# Changing a nanobody against a bacterial UspA domain

The target was a bacterial UspA domain-containing protein, a member of the universal stress protein family.

Target sequence: MKILVGYDGSKVAEEAVKLAQKHGHAFKAEIYILTSLMQSPTLKKEDIDKAESKLEKLRTAFKIDDIPCETQASVNFQSPGEHLVYYAKDNNIDEIIIGVRRRSKVGKMVFGSTAQYVILEAPCPVLAVK

The site ran along a strand (Glu70 to Val75) and took in loop residues (Gln39, Ser40, Pro41, Phe77) and helical residues (Lys45, Ile48, Glu52, Glu56, Arg59). The binder was a 122-residue nanobody, numbered sequentially rather than by an antibody scheme.

Starting sequence: QVQLQESGGGLVQPGGSLRLSCSASGSTSGVTIMGWYRQALGKQRELVANIDLNGNSLYIDSVKGRFTISRDNAKNMVYLQMNSLKPEDTAVYFCNAIHQNLRPRSKIDDYWGQGTQVTVSS

Predicted starting complex, target first:
């Protein structure tokens, strides 16, 4: 079983990682953690370095816990949601886990564009974690 | 290691054109994104344009419609065609390359050229 985690370093992404750890044990799954850095005029080297550092810490934590884990950071012109869906297709991912934040718009809950795209377009089940 | 060499800078009158070129050499197989940044005197370096292996490109608003980035993947070349140049385009232009290794472990490095001066003056 192959589980893909979308990771942007947010608190909800940390909750997604915790769920992936539980499922890694429960299902003896392989864990794939992807940080998609969308190319923009404001993307800086420091953002890339932070992403790589966080991913290395996660990979090490899964290794200590004896769960197979691969991590990837990449800079893409695609949106993070598009990248997650393409990665899931290309790697035969069985489950996607993403963190979602409640966004308030005059008393309404609105999901971010990444979560909305992944839920609608993924080739496999998607677990959204709060 | 990736080495970048810029050319094509110079002095031009307002409304004029220049074409910048950048060649990449060395370990270029992982160079997925190339582009141009500029730094005017007393200012921070800013993105101008960049382009991926598939031709997807990004421009800052101030150069849209005037500048065109293009890439020759076989030659490891990136070009910036600068038309309708304005005095505010005066800067040192730096070639940038993003090298992305995905195996055995993901690693992203960036590389910079030495820069080429573009001066737009009447």
């Amino acid at each position: 079983m192959k589980i893909l985690v979308g990771y942007d370093g947010s608190k909800v992404a940390e909750e997604a990682v915790k769920l992936a750890q539980k499922h890694g044990h429960a299902f003896k799954a392989e864990i794939y953690i992807l940080t998609s850095l969308m190319q923009s005029p404001t993307l800086k080297k420091e953002d890339i370095d932070k992403a790589e550092s966080k991913l290395e810490k996660l990979r090490t934590a899964f290794k200590i816990d004896d769960i197979p884990c691969e991590t990837q950071a990449s800079v893409n012109f695609q949106s993070p949601g598009e990248h997650l869906v393409y990665y899931a297709k290309d790697n035969n991912i069985d489950e996607i886990i993403i963190g979602v934040r409640r966004r308030s718009k005059v008393g309404k809950m609105v999901f971010g564009s990444t979560a909305q795209y992944v839920i609608l377009e993924a080739p496999c089940p998607v677990l959204a974690v709060k | 290691q990736v080495q970048l060499q810029e050319s094509g800078g110079g002095l031009v009158q307002p409304g004029g054109s220049l074409r910048l070129s950048c060649s990449a050499s060395g370990s270029t197989s992982g160079v997925t994104i190339m582009g141009w940044y500029r730094q005017a005197l007393g200012k921070q370096r800013e993105l101008v344009a960049n382009i991926d292996l598939n031709g997807n490109s990004l421009y800052i608003d101030s150069v849209k419609g005037r500048f065109t980035i293009s890439r020759d993947n076989a030659k490891n070349m990136v070009y910036l065609q600068m038309n309708s140049l304005k005095p505010e385009d005066t800067a040192v232009y730096f070639c940038n390359a993003i090298h992305q290794n995905l195996r055995p472990r993901s690693k992203i490095d960036d590389y910079w050229g030495q820069g080429t001066q573009v001066t737009v003056s009447s």

All structures and binding effects described here were computed, and none was measured. Each round was built on and compared with the parent, the best design up to that point.

## Round 1: Q100W

Binder Gln100, in CDR3, lay against target Ser74 and Val75 and hydrogen-bonded to the Val75 backbone. Introducing Q100W gave a large decline in predicted binding. The variant could not be placed reliably on the target. Tryptophan probably crowded the strand and forfeited the hydrogen bond. The starting design remained the parent.

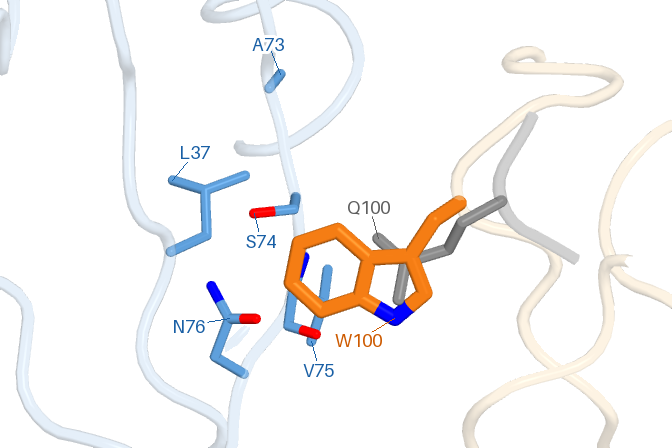
Q100W laid onto the parent's pose near target Ser74 and Val75, with the old side chain gray, the new one orange and target residues blue. In every panel, a dashed line is a polar contact in that particular model; the description keeps to bonds found in a majority of the models.

## Round 2: L58Q and L102Q

In the binder, CDR2 Leu58 touched target Gln39, Ser40, Pro41 and Phe77, while CDR3 Leu102 touched target Gln72. The predicted binding outlook for L58Q with L102Q was negative.

Gln58 kept Gln39 and Phe77 and hydrogen-bonded to the Gln39 backbone, but left Ser40 and Pro41. Gln102 only grazed Gln72. Binder Ile60 and Ile108 also lost their packing against target Pro41 and Glu52, respectively. Reduced nonpolar contact may have outweighed the new bond, though neither change was isolated. Both were dropped.

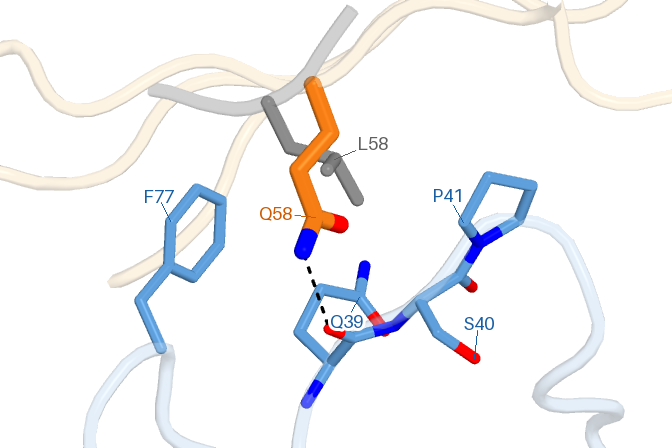
L58Q beside target Gln39, Ser40, Pro41 and Phe77.

## Round 3: I33W and Q100R

Binder Ile33, in CDR1, rested on target Val75 and Phe77, and binder Gln100 held the strand at Ser74 and Val75. With I33W and Q100R together, modelled affinity fell far below the parent's. No dependable pose emerged. Either larger side chain could have disrupted the fit around Val75, and neither was kept.

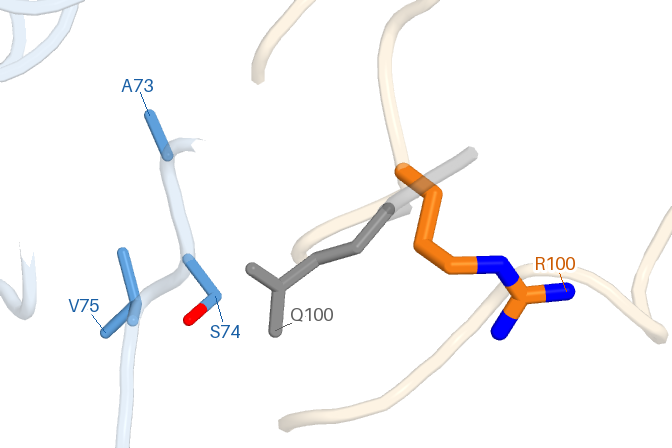
Q100R laid onto the parent's pose near target Ala73, Ser74 and Val75.

## Round 4: D110F

Binder Asp110, in CDR3, sat against target Lys45. The sequence containing D110F was predicted to bind much more tightly.

Phe110 retained Lys45 and also reached target Ile48. The ring probably suited the nonpolar patch formed by the isoleucine and the lysine's hydrocarbon stem better than a carboxylate had. Elsewhere, binder Ser106 gained packing against target Ala73, while binder Gln100 and Ile108 lost theirs against Ser74 and Glu52, respectively. This variant became the parent.

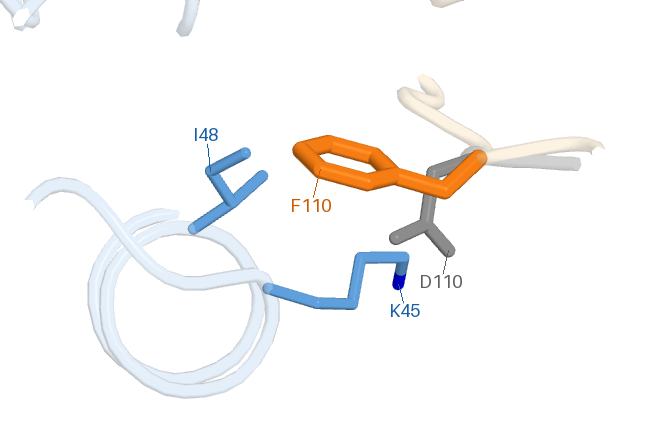
D110F beside target Lys45 and Ile48.

## Round 5: D109Y

Binder Asp109, in CDR3, only brushed target Lys45. Judged against the parent, the D109Y variant's predicted hold was about the same.

Tyr109 stayed equally peripheral. Binder Pro104 and Arg105 gained contact with target Glu70 and Arg59, respectively, but Arg105 lost its salt bridge to Glu56, and binder Leu102 and Ser106 came off Gln72. These shifts may have cancelled out. The parent stood.

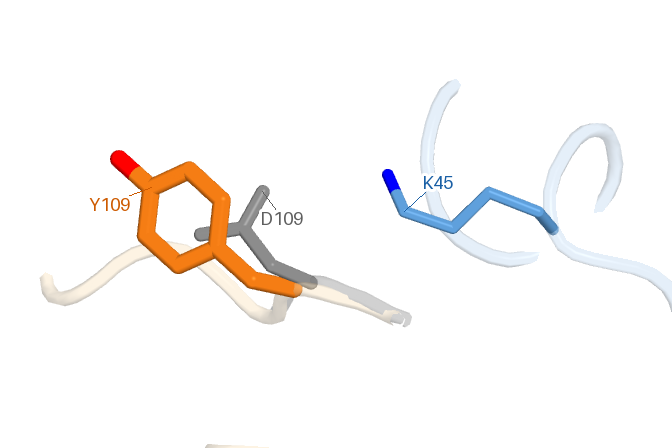
D109Y near target Lys45.

## Round 6: D52W

Binder Asp52, in CDR2, leaned on target Phe77. Introducing D52W brought a steep decline in computed binding. Trp52 touched target Gln39, Asn76 and Phe77, but binder Ile33 lost Phe77. Despite its wider reach, the indole probably disturbed a more useful nonpolar fit. The change was discarded.

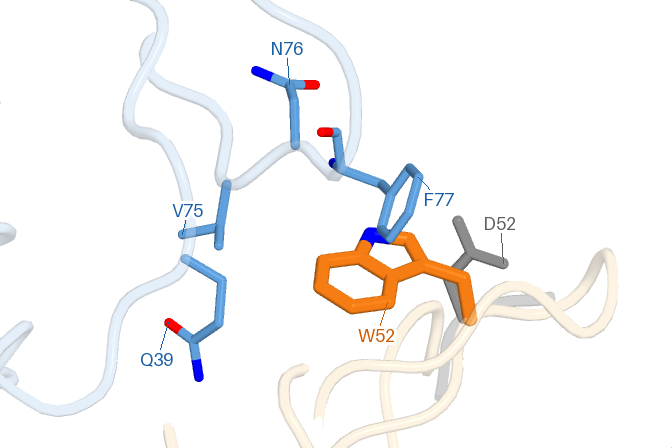
D52W among target Gln39, Val75, Asn76 and Phe77.

## Round 7: N50S

In the parent, CDR2 Asn50 contacted target Gln39. The modelled binding outlook for N50S was positive. Ser50 kept that contact and added a hydrogen bond to Gln39, suggesting that the shorter side chain placed its polar group better. N50S joined D110F in the parent.

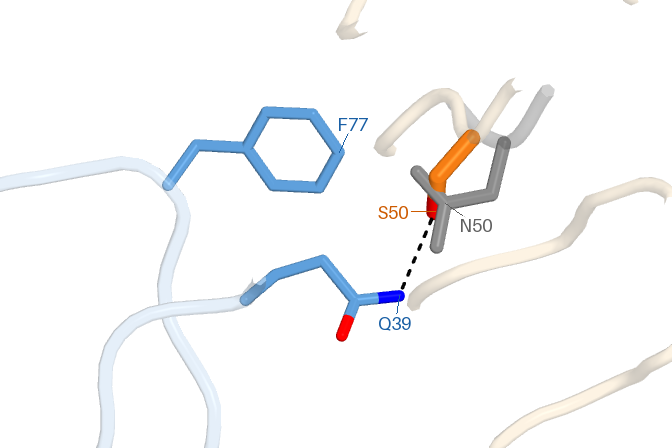
N50S beside target Gln39 and Phe77.

## Round 8: N54G

Binder Asn54, in CDR2, had no lasting contact with the target. With N54G, predicted affinity was neither appreciably raised nor lowered. Gly54 had no steady partner either. Binder Asn56 slipped off target Phe77, apparently at little cost. The change was not carried forward.

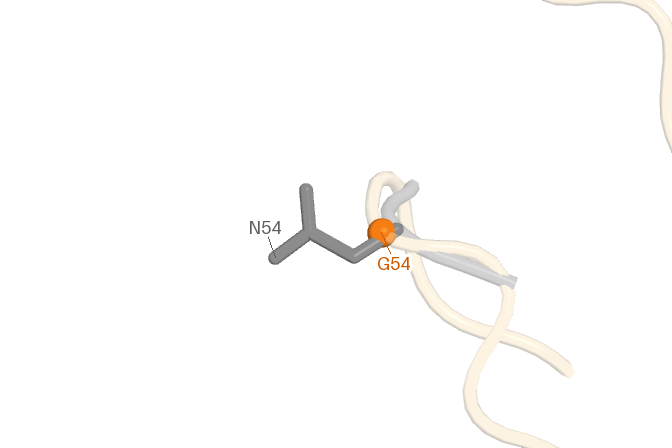
N54G, with no target residue close enough to draw.

## Round 9: S50G

Binder Ser50 touched and hydrogen-bonded to target Gln39. The sequence containing S50G was predicted to bind far more loosely. Gly50 lost both interactions and merely skimmed target Phe77. Asparagine and serine had each supported Gln39, so glycine probably left a gap and may also have made the backbone more flexible. Ser50 stayed.

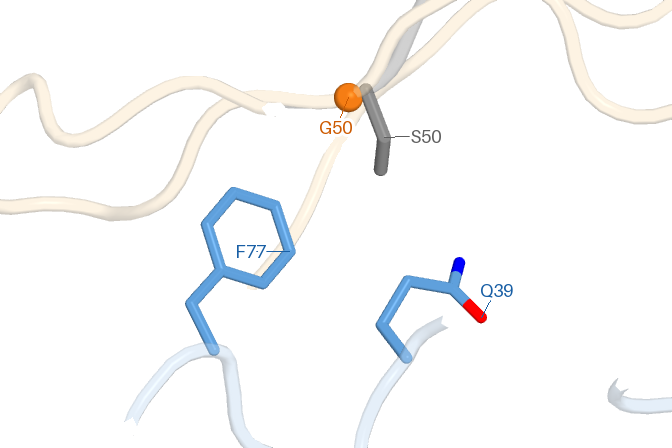
S50G near target Gln39 and Phe77.

## Round 10: N101R and L102I

In the binder's CDR3, Asn101 had no consistent target partner, and Leu102 lay against target Gln72. Judged against the parent, the variant with N101R and L102I had a firmer predicted hold.

Arg101 found no steady partner, Ile102 only grazed Gln72, and binder Ser106 lost its packing against target Ala73. The contacts did not explain the gain, and neither change could be credited alone. Both entered the parent.

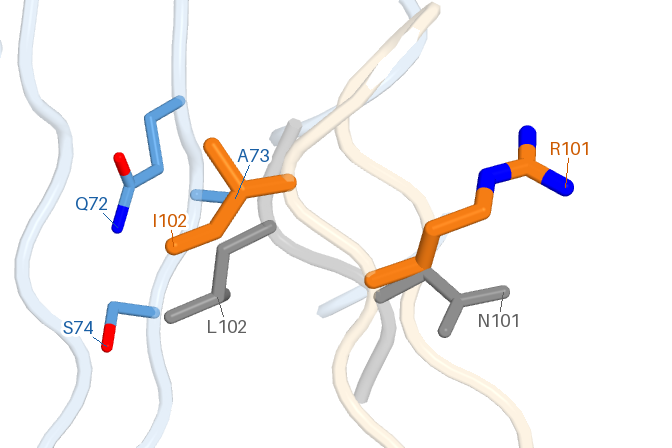
N101R and L102I near target Gln72, Ala73 and Ser74.

## Round 11: I51M

Binder Ile51, in CDR2, scarcely reached target Phe77. Introducing I51M gave essentially no shift in predicted binding. Met51 was just as marginal, so the position probably contributed little directly. The parent was retained.

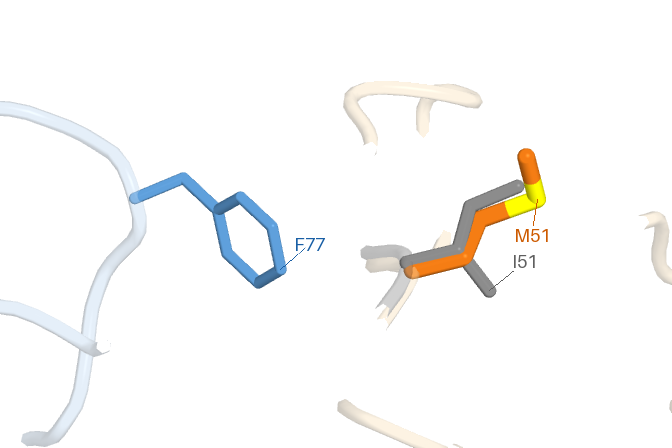
I51M near target Phe77.

## Round 12: L58H

In this parent, Leu58 rested on target Gln39 and Phe77. The computed binding outlook for L58H was negative. His58 exchanged both contacts for one with target Pro41. As glutamine had hinted in round 2, a more polar residue seemed to suit these loops less well than leucine. Leu58 was kept.

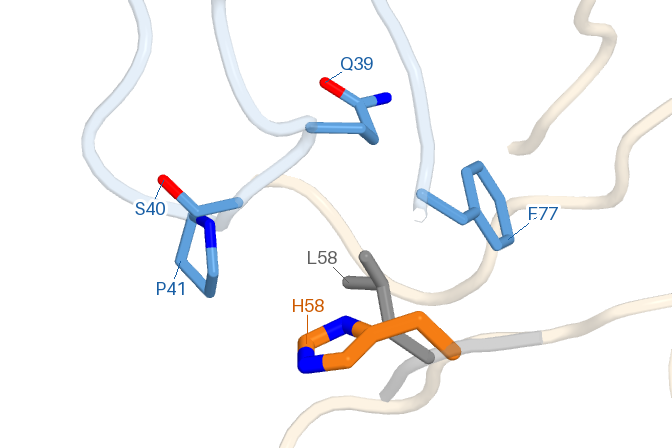
L58H beside target Gln39, Ser40, Pro41 and Phe77.

## Round 13: D52N

Binder Asp52 still lay against target Phe77. With D52N, expected affinity stayed about level with the parent's. Asn52 preserved the contact. Together with the tryptophan result, this suggested that size mattered more than charge here. The parent kept Asp52.

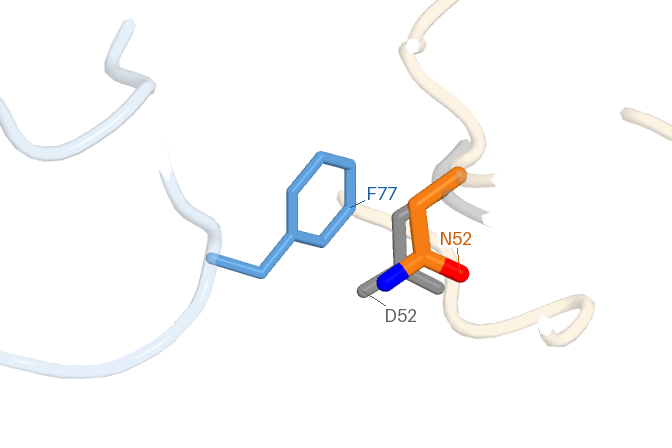
D52N beside target Phe77.

## Round 14: N56D

Binder Asn56, in CDR2, by now made only glancing contact with target Phe77. The sequence containing N56D was predicted to bind about as tightly as the parent. Asp56 also stayed at the rim, where its charge could probably remain solvated. The change was not adopted.

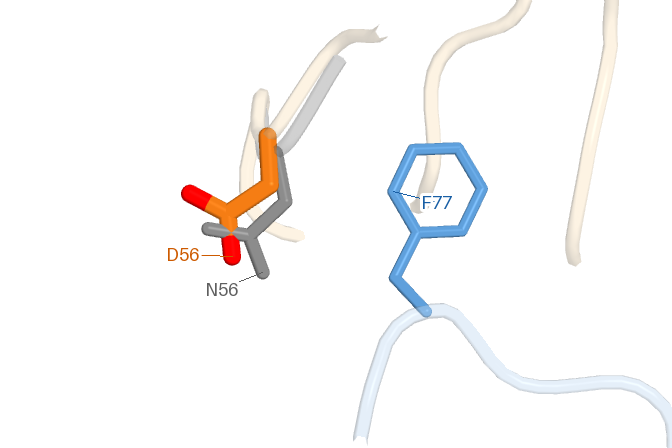
N56D near target Phe77.

## Round 15: D109W

Binder Asp109 still hardly met target Lys45. Judged against the parent, the D109W variant's modelled hold was neither firmer nor looser. Like tyrosine, Trp109 only brushed Lys45, suggesting that this position offered a ring little surface to cover. Asp109 remained.

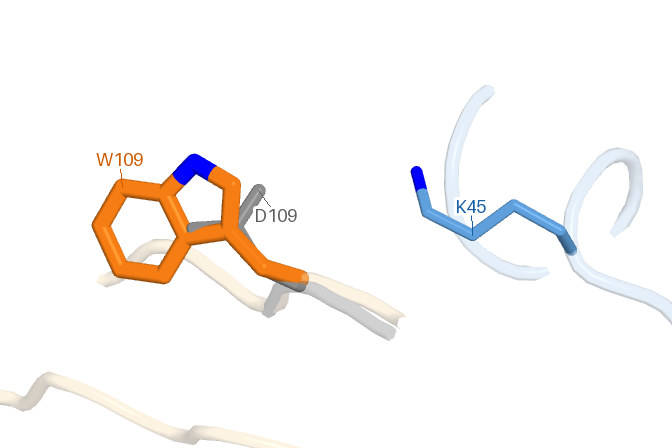
D109W near target Lys45.

## Round 16: S50N and P104R

Binder Ser50 touched and hydrogen-bonded to target Gln39, while CDR3 Pro104 had no stable target contact. Introducing S50N with P104R produced a decline in predicted binding. Asn50 touched Gln39 without the hydrogen bond, and Arg104 only grazed target Glu70. Round 7 pointed to the lost bond as the likely cause, although the effect of P104R was not isolated. Both changes were dropped.

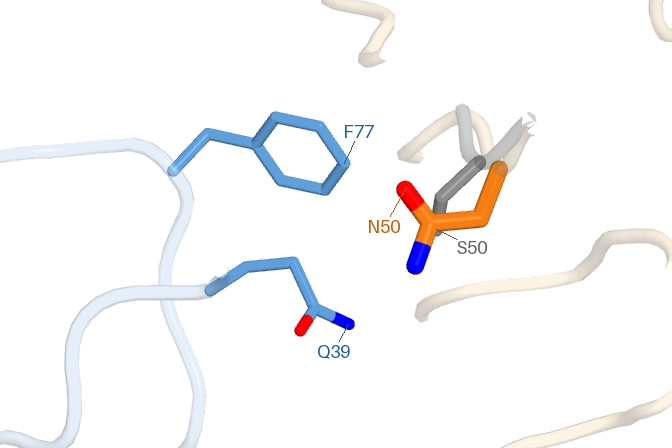
S50N beside target Gln39 and Phe77.

## The final design

The best design came from round 10 and carried N50S, N101R, L102I and D110F. It was predicted to bind far better than the start, with a confidently modelled interface.

Final sequence: QVQLQESGGGLVQPGGSLRLSCSASGSTSGVTIMGWYRQALGKQRELVASIDLNGNSLYIDSVKGRFTISRDNAKNMVYLQMNSLKPEDTAVYFCNAIHQRIRPRSKIDFYWGQGTQVTVSS

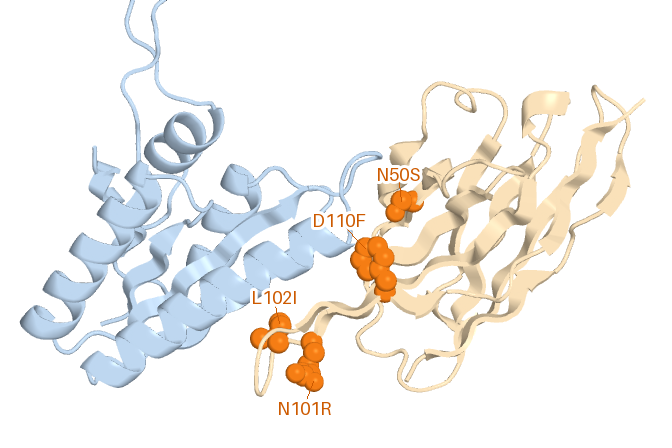
The final complex, with the target pale blue, the binder pale orange and side chains that differ from the start as orange spheres.

## What this target wanted from a binder

At the target's helix, the predictions favored an aromatic residue at binder position 110, covering Lys45 and Ile48. Binder Ile108 spanned target Ile48 and the strand, and its backbone hydrogen-bonded to Glu52.

Along the strand, the favored design kept binder Gln100 and Ser106 hydrogen-bonded to the backbone of target Val75 and Ala73, respectively. Binder Arg103 and Arg105 formed salt bridges with target Glu70 and Glu56, though neither arginine was varied. Binder Arg101 and Ile102 were favored as a pair, for unclear reasons.

At the target's loops, the predictions favored a small hydrogen-bonding serine at binder position 50 for Gln39, a compact residue at 52 against Phe77, and leucine at 58 across both. Nonpolar binder residues completed the fit, with Ile33 on target Val75 and Phe77, and Leu47 and Ile60 on target Pro41.

The predictions disfavored tryptophan at binder positions 52 and 100, glycine at 50, histidine at 58, and the pairs I33W with Q100R and L58Q with L102Q. Changes at the peripheral positions 51, 54, 56 and 109 made little difference. Added bulk appeared to help predicted binding only where open nonpolar surface lay within reach.